Biochemist: A tyrosine on one of the target's helices sits beside a short acidic loop at the binding site. The target is a DUF433 domain-containing protein from Bryobacterales, and the binder is an antibody Fv.

Target: MADTITNSTVDWTQCELIECVPGKVSGRPVVRGTRIMPDAIAGSYELGESIKELQAGFPTLTEAQIIRLIDFARQHHS

Starting design: VH: EVKLDETGGGLVQPGRPMKLSCVASGFTISDHYINWVRQSPEKGLEWVAQIKTKSRNYETYYSDSVKGRFTISRDDSKSSVYLQMNNLRAEDMGIYYCTSDGFSEFYWGQGTLVTVSA VL: DVVMTQTPLSLPVSLGDQASISCRSSQSLVDELGTTLLHWYLQKPGQSPKLLIYKVSNRASGVPDRFSGSGSGTDFTLKISRVEAEDLGVYFCSQYSYRPFTFGGGTKLEIK

Structural biologist: That tyrosine is Y45. Target residues carry no prefix, while H: and L: mark the heavy and light chains, each numbered sequentially. All structures and binding outcomes here are computed, not measured.

Biochemist: What does L:L33W do in CDR-L1?

Structural biologist: It ranks worse than the starting design. Leucine rests against Y45, I67 and I70, whereas tryptophan yields no reliable pose. The larger ring may fit this hydrophobic patch poorly.

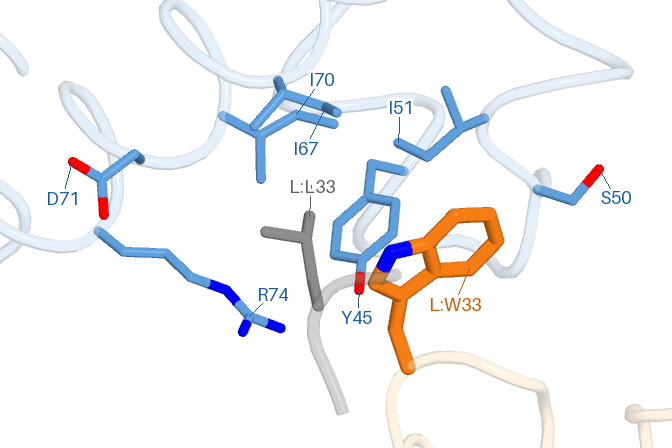
L:L33W near Y45, I67 and I70, with the old side chain gray, the new one orange and target residues blue. Here and below, any dashes link polar atoms that lie close in one sampled model; the text goes by what most predictions agree on, which may be fewer bonds.

Biochemist: And L:T35R, in the same loop?

Structural biologist: That scores above the start and becomes the best design so far. Threonine hydrogen-bonds to Y45 and R74. Arginine gives up R74 but keeps a bond to Y45, lies against Y45 and G48, and bonds to the backbone of Y45, G48 and E49. Its reach and multiple donors probably suit the carbonyls where the helix ends.

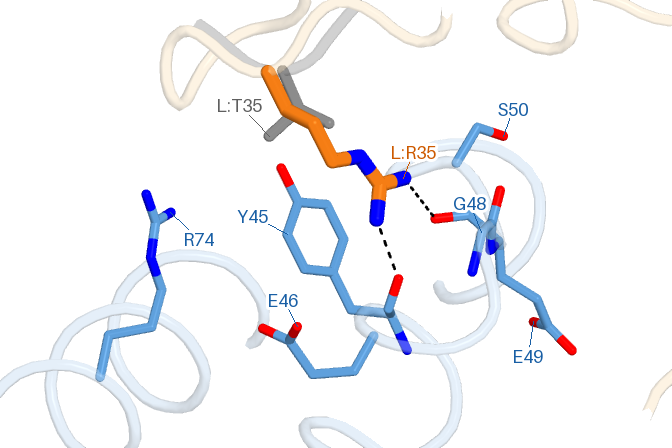
L:T35R with Y45, G48, E49 and R74.

Biochemist: What about H:D101N+H:F103G in CDR-H3?

Structural biologist: The pair ranks better, so both are carried forward. Aspartate only grazes L47, while asparagine, which can donate hydrogen bonds, makes one to its backbone. Glycine gives up phenylalanine's packing against I5 and E46. Neither change can be credited separately.

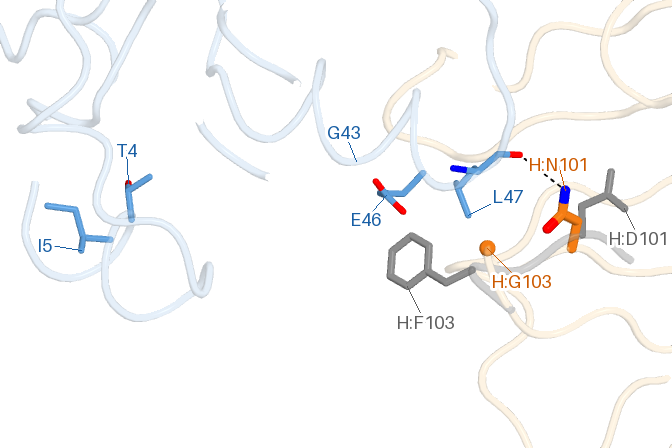
H:D101N+H:F103G with I5, E46 and L47.

Biochemist: Between those two, how does H:G102M fare?

Structural biologist: It scores below the best design so far. Methionine packs against L47, which glycine hardly reaches, and L:R99 gains packing with E53. Added contact doesn't explain a loss, but perhaps the loop needs glycine's flexibility.

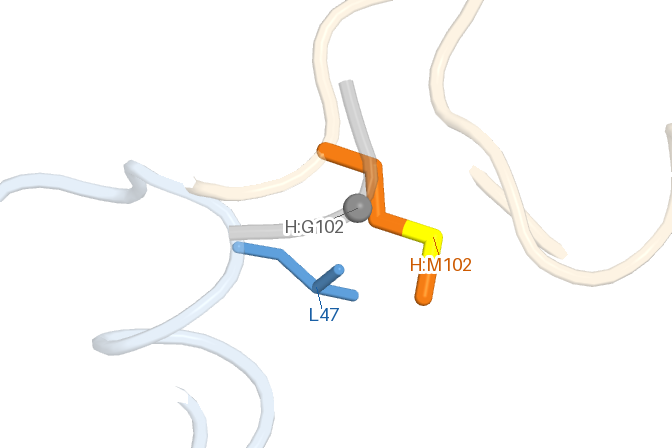
H:G102M beside L47.

Biochemist: What happens with L:R99F in CDR-L3?

Structural biologist: The ranking is about level, and arginine stays. Phenylalanine replaces the salt bridge to E53 with packing against the same residue, so that charge pair looks dispensable.

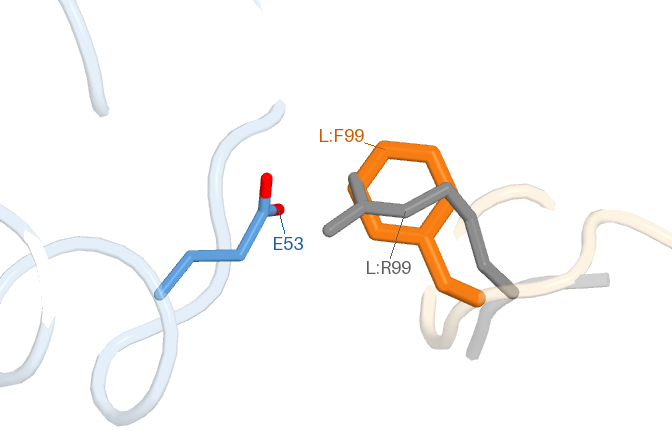
L:R99F beside E53.

Biochemist: Suppose the candidate is H:Y33E+H:R56I, in CDR-H1 and CDR-H2?

Structural biologist: It ranks far worse, with no dependable pose. H:Y33 packs against L47 and E49 and hydrogen-bonds to E49, while H:R56 contacts F58 and forms a salt bridge with E49. Removing a positive charge and adding a negative one near that glutamate is plausibly costly, though the two effects can't be separated.

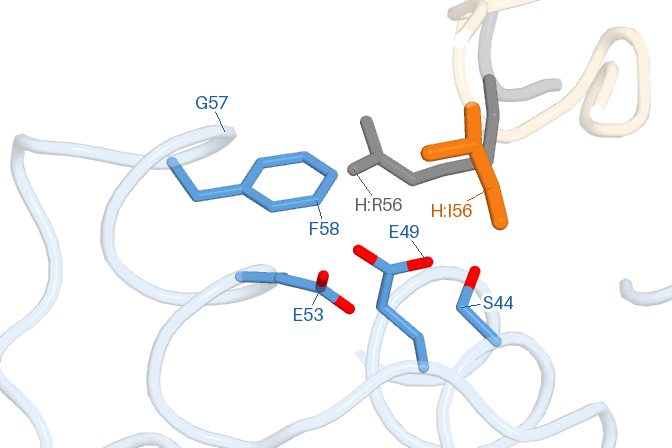
H:R56I with S44, E49 and F58.

Biochemist: Back in CDR-L1, what about L:E32I?

Structural biologist: It scores about the same and isn't kept. Glutamate touches I51 and I67 but sits near the like-charged E63. Isoleucine removes that charge and retains only I67. Meanwhile L:L33 trades I67 for I51, and L:R35 loses a hydrogen bond to Y45, so gains and losses may cancel.

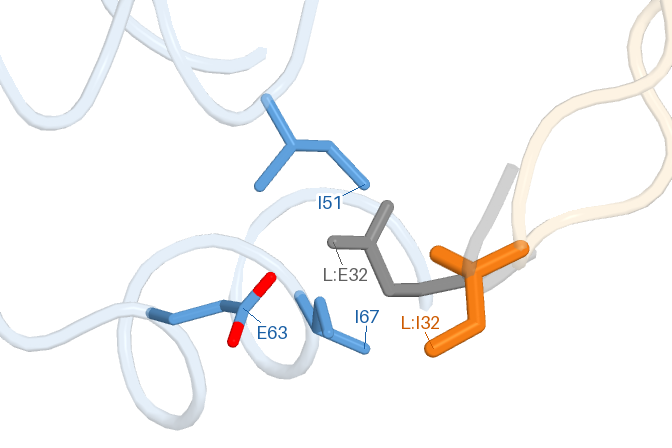
L:E32I with I51, E63 and I67.

Biochemist: And L:L33I+L:R35I together?

Structural biologist: That candidate scores far below the best design so far, and its placement is uncertain. Isoleucine cannot reproduce arginine's hydrogen bonds, and its branching may fit leucine's patch differently. Either change could contribute.

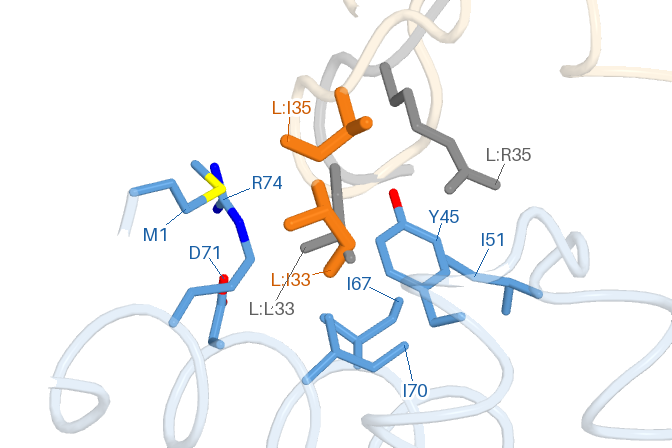
L:L33I+L:R35I with Y45, I67 and I70.

Biochemist: Does H:D31M, in CDR-H1, matter?

Structural biologist: The ranking hardly moves, so aspartate remains. Both side chains merely brush L47, which suggests a peripheral position.

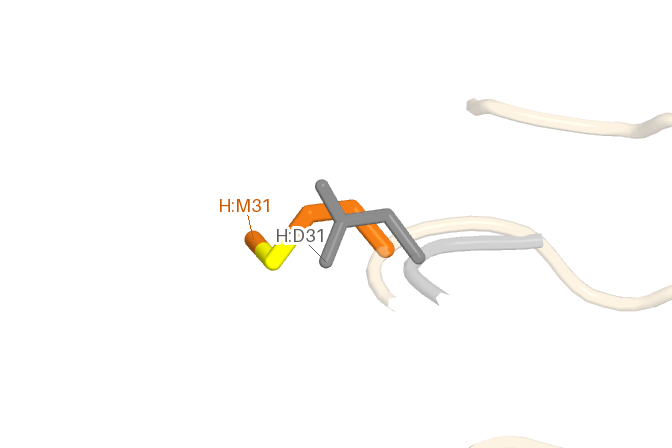
H:D31M, with no target residue close enough to draw.

Biochemist: What about L:R35L alone?

Structural biologist: It ranks far worse. Leucine still packs against Y45, but the hydrogen bonds to Y45, G48 and E49 vanish. The pose shifts, with L:D31 gaining packing on Y45 and H:R56 losing it on E49. Hydrophobic contact apparently can't replace that polar network.

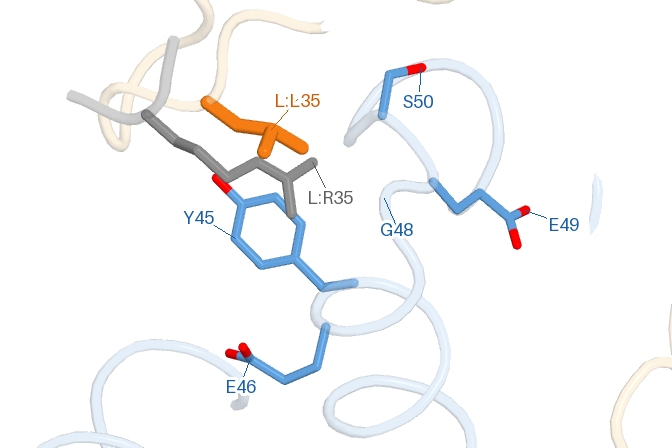
L:R35L with Y45, G48 and E49.

Biochemist: How does H:Y33L do?

Structural biologist: It scores above the best design so far and takes its place. Leucine keeps the L47 contact but loses tyrosine's packing and hydrogen bond with E49. Elsewhere, L:L33 gains I51 and L:R99 packs against E53. A smaller nonpolar side chain may let the whole interface settle more snugly.

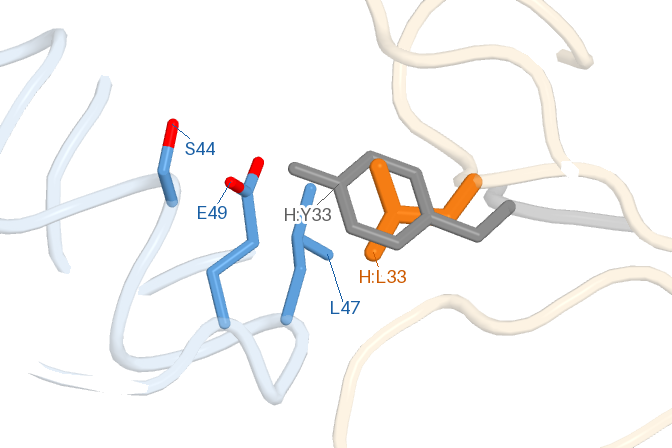
H:Y33L with L47 and E49.

Biochemist: On that background, what about L:L33W+L:R99F?

Structural biologist: The combination ranks worse. Tryptophan keeps Y45 and I70, adds R74 and a hydrogen bond to D71, but loses I51 and I67. Phenylalanine touches E53 without the salt bridge, and L:E32 now presses against E63. These contacts alone don't assign the loss to either change.

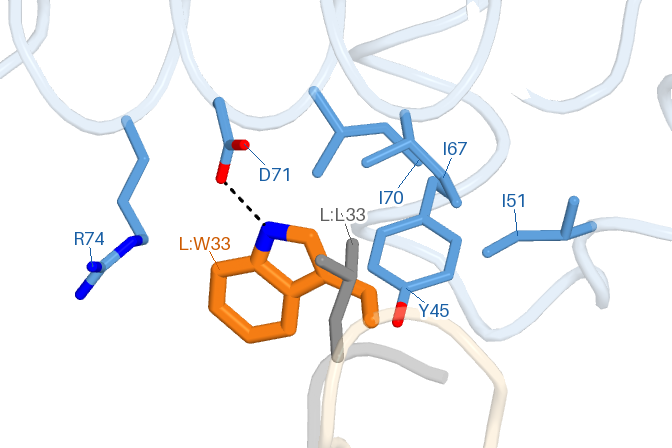
L:L33W with Y45, I70, D71 and R74.

Biochemist: And L:L33W by itself, on the same background?

Structural biologist: It scores far below the best design so far. The ring now lies against I51, E63 and I67, abandoning Y45 and I70. In both poses tryptophan covers only part of the patch that leucine spans, which probably explains its cost.

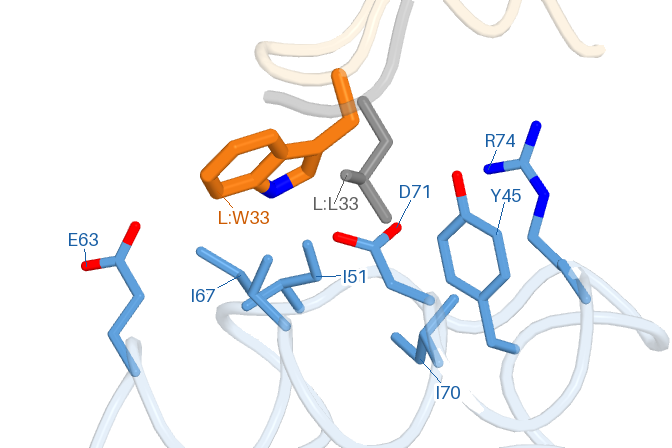
L:L33W with Y45, I51, E63, I67 and I70.

Biochemist: Then L:R99F by itself?

Structural biologist: It ranks about even, and arginine is retained. Packing against E53 survives without the salt bridge. That points to tryptophan as the liability in the pair, though the contacts don't show why the pair suffers less than tryptophan alone.

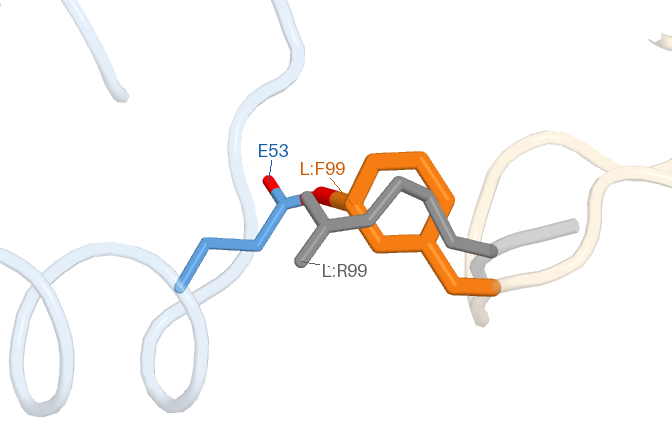
L:R99F next to E53.

Biochemist: What does L:Y96Q do, also in CDR-L3?

Structural biologist: It scores essentially the same and is left out. Tyrosine and glutamine both only skim G48, so little changes at the interface.

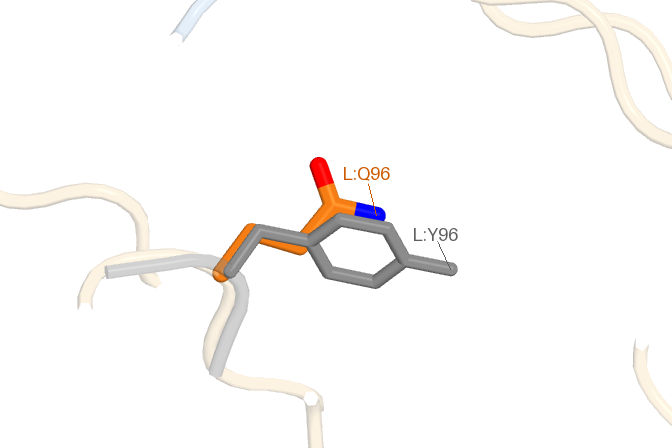
L:Y96Q, with no target residue near enough to show.

Biochemist: How about H:R56Y+H:G102F?

Structural biologist: Those rank far worse, and no trustworthy pose emerges. Arginine lies against S44, E49 and F58, and tyrosine can't form its salt bridge with E49. Phenylalanine also adds bulk where glycine scarcely meets L47. Either could be responsible.

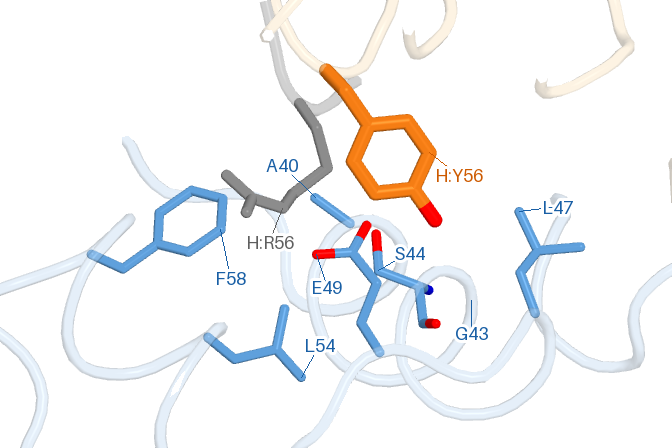
H:R56Y laid onto the earlier design's pose, with S44, E49 and F58.

Biochemist: And H:G102L?

Structural biologist: It scores far below the best design so far. Leucine makes no more contact with L47 than glycine does, and L:L33 loses I51. As with methionine, a side chain here may disturb the loop's shape.

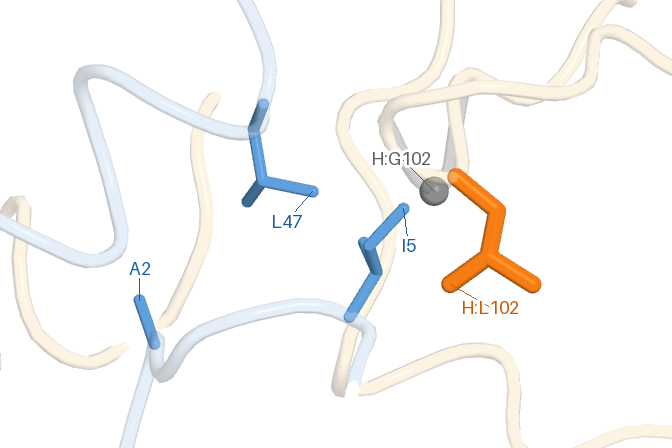
H:G102L with A2, I5 and L47.

Biochemist: Which design comes out best overall?

Structural biologist: The one carrying L:T35R+H:D101N+H:F103G+H:Y33L. It ranks far better than the start, and its predicted interface is moderately confident.

Final design: VH: EVKLDETGGGLVQPGRPMKLSCVASGFTISDHLINWVRQSPEKGLEWVAQIKTKSRNYETYYSDSVKGRFTISRDDSKSSVYLQMNNLRAEDMGIYYCTSNGGSEFYWGQGTLVTVSA VL: DVVMTQTPLSLPVSLGDQASISCRSSQSLVDELGRTLLHWYLQKPGQSPKLLIYKVSNRASGVPDRFSGSGSGTDFTLKISRVEAEDLGVYFCSQYSYRPFTFGGGTKLEIK

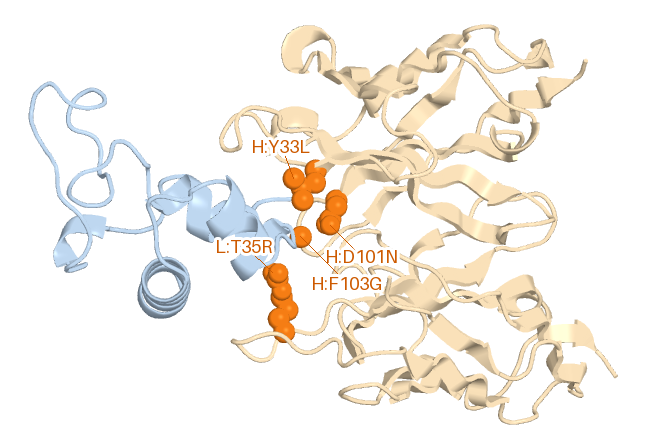
The whole final complex, target pale blue and binder pale orange, with side chains that differ from the start as orange spheres.

Biochemist: So what does this target want from a binder?

Structural biologist: The predictions favor arginine at L:35, bonding to Y45 and the backbone around G48 and E49, and leucine at L:33, spanning Y45, I51, I67 and I70. L:D31 also hydrogen-bonds to Y45, and L:L37 covers G48. At L47 they favor leucine at H:33, along with asparagine at H:101 and glycines at H:102 and H:103, though H:N101 and H:G103 are supported only as a pair.

The acidic E49 is met by H:K52 and H:R56, with the lysine also reaching E53. Keeping both positive looks sensible, but neither is changed in isolation. H:31, L:32, L:96 and L:99 tolerate the substitutions tried. The predictions argue against tryptophan at L:33, a hydrophobic replacement at L:35 and a bulky side chain at H:102.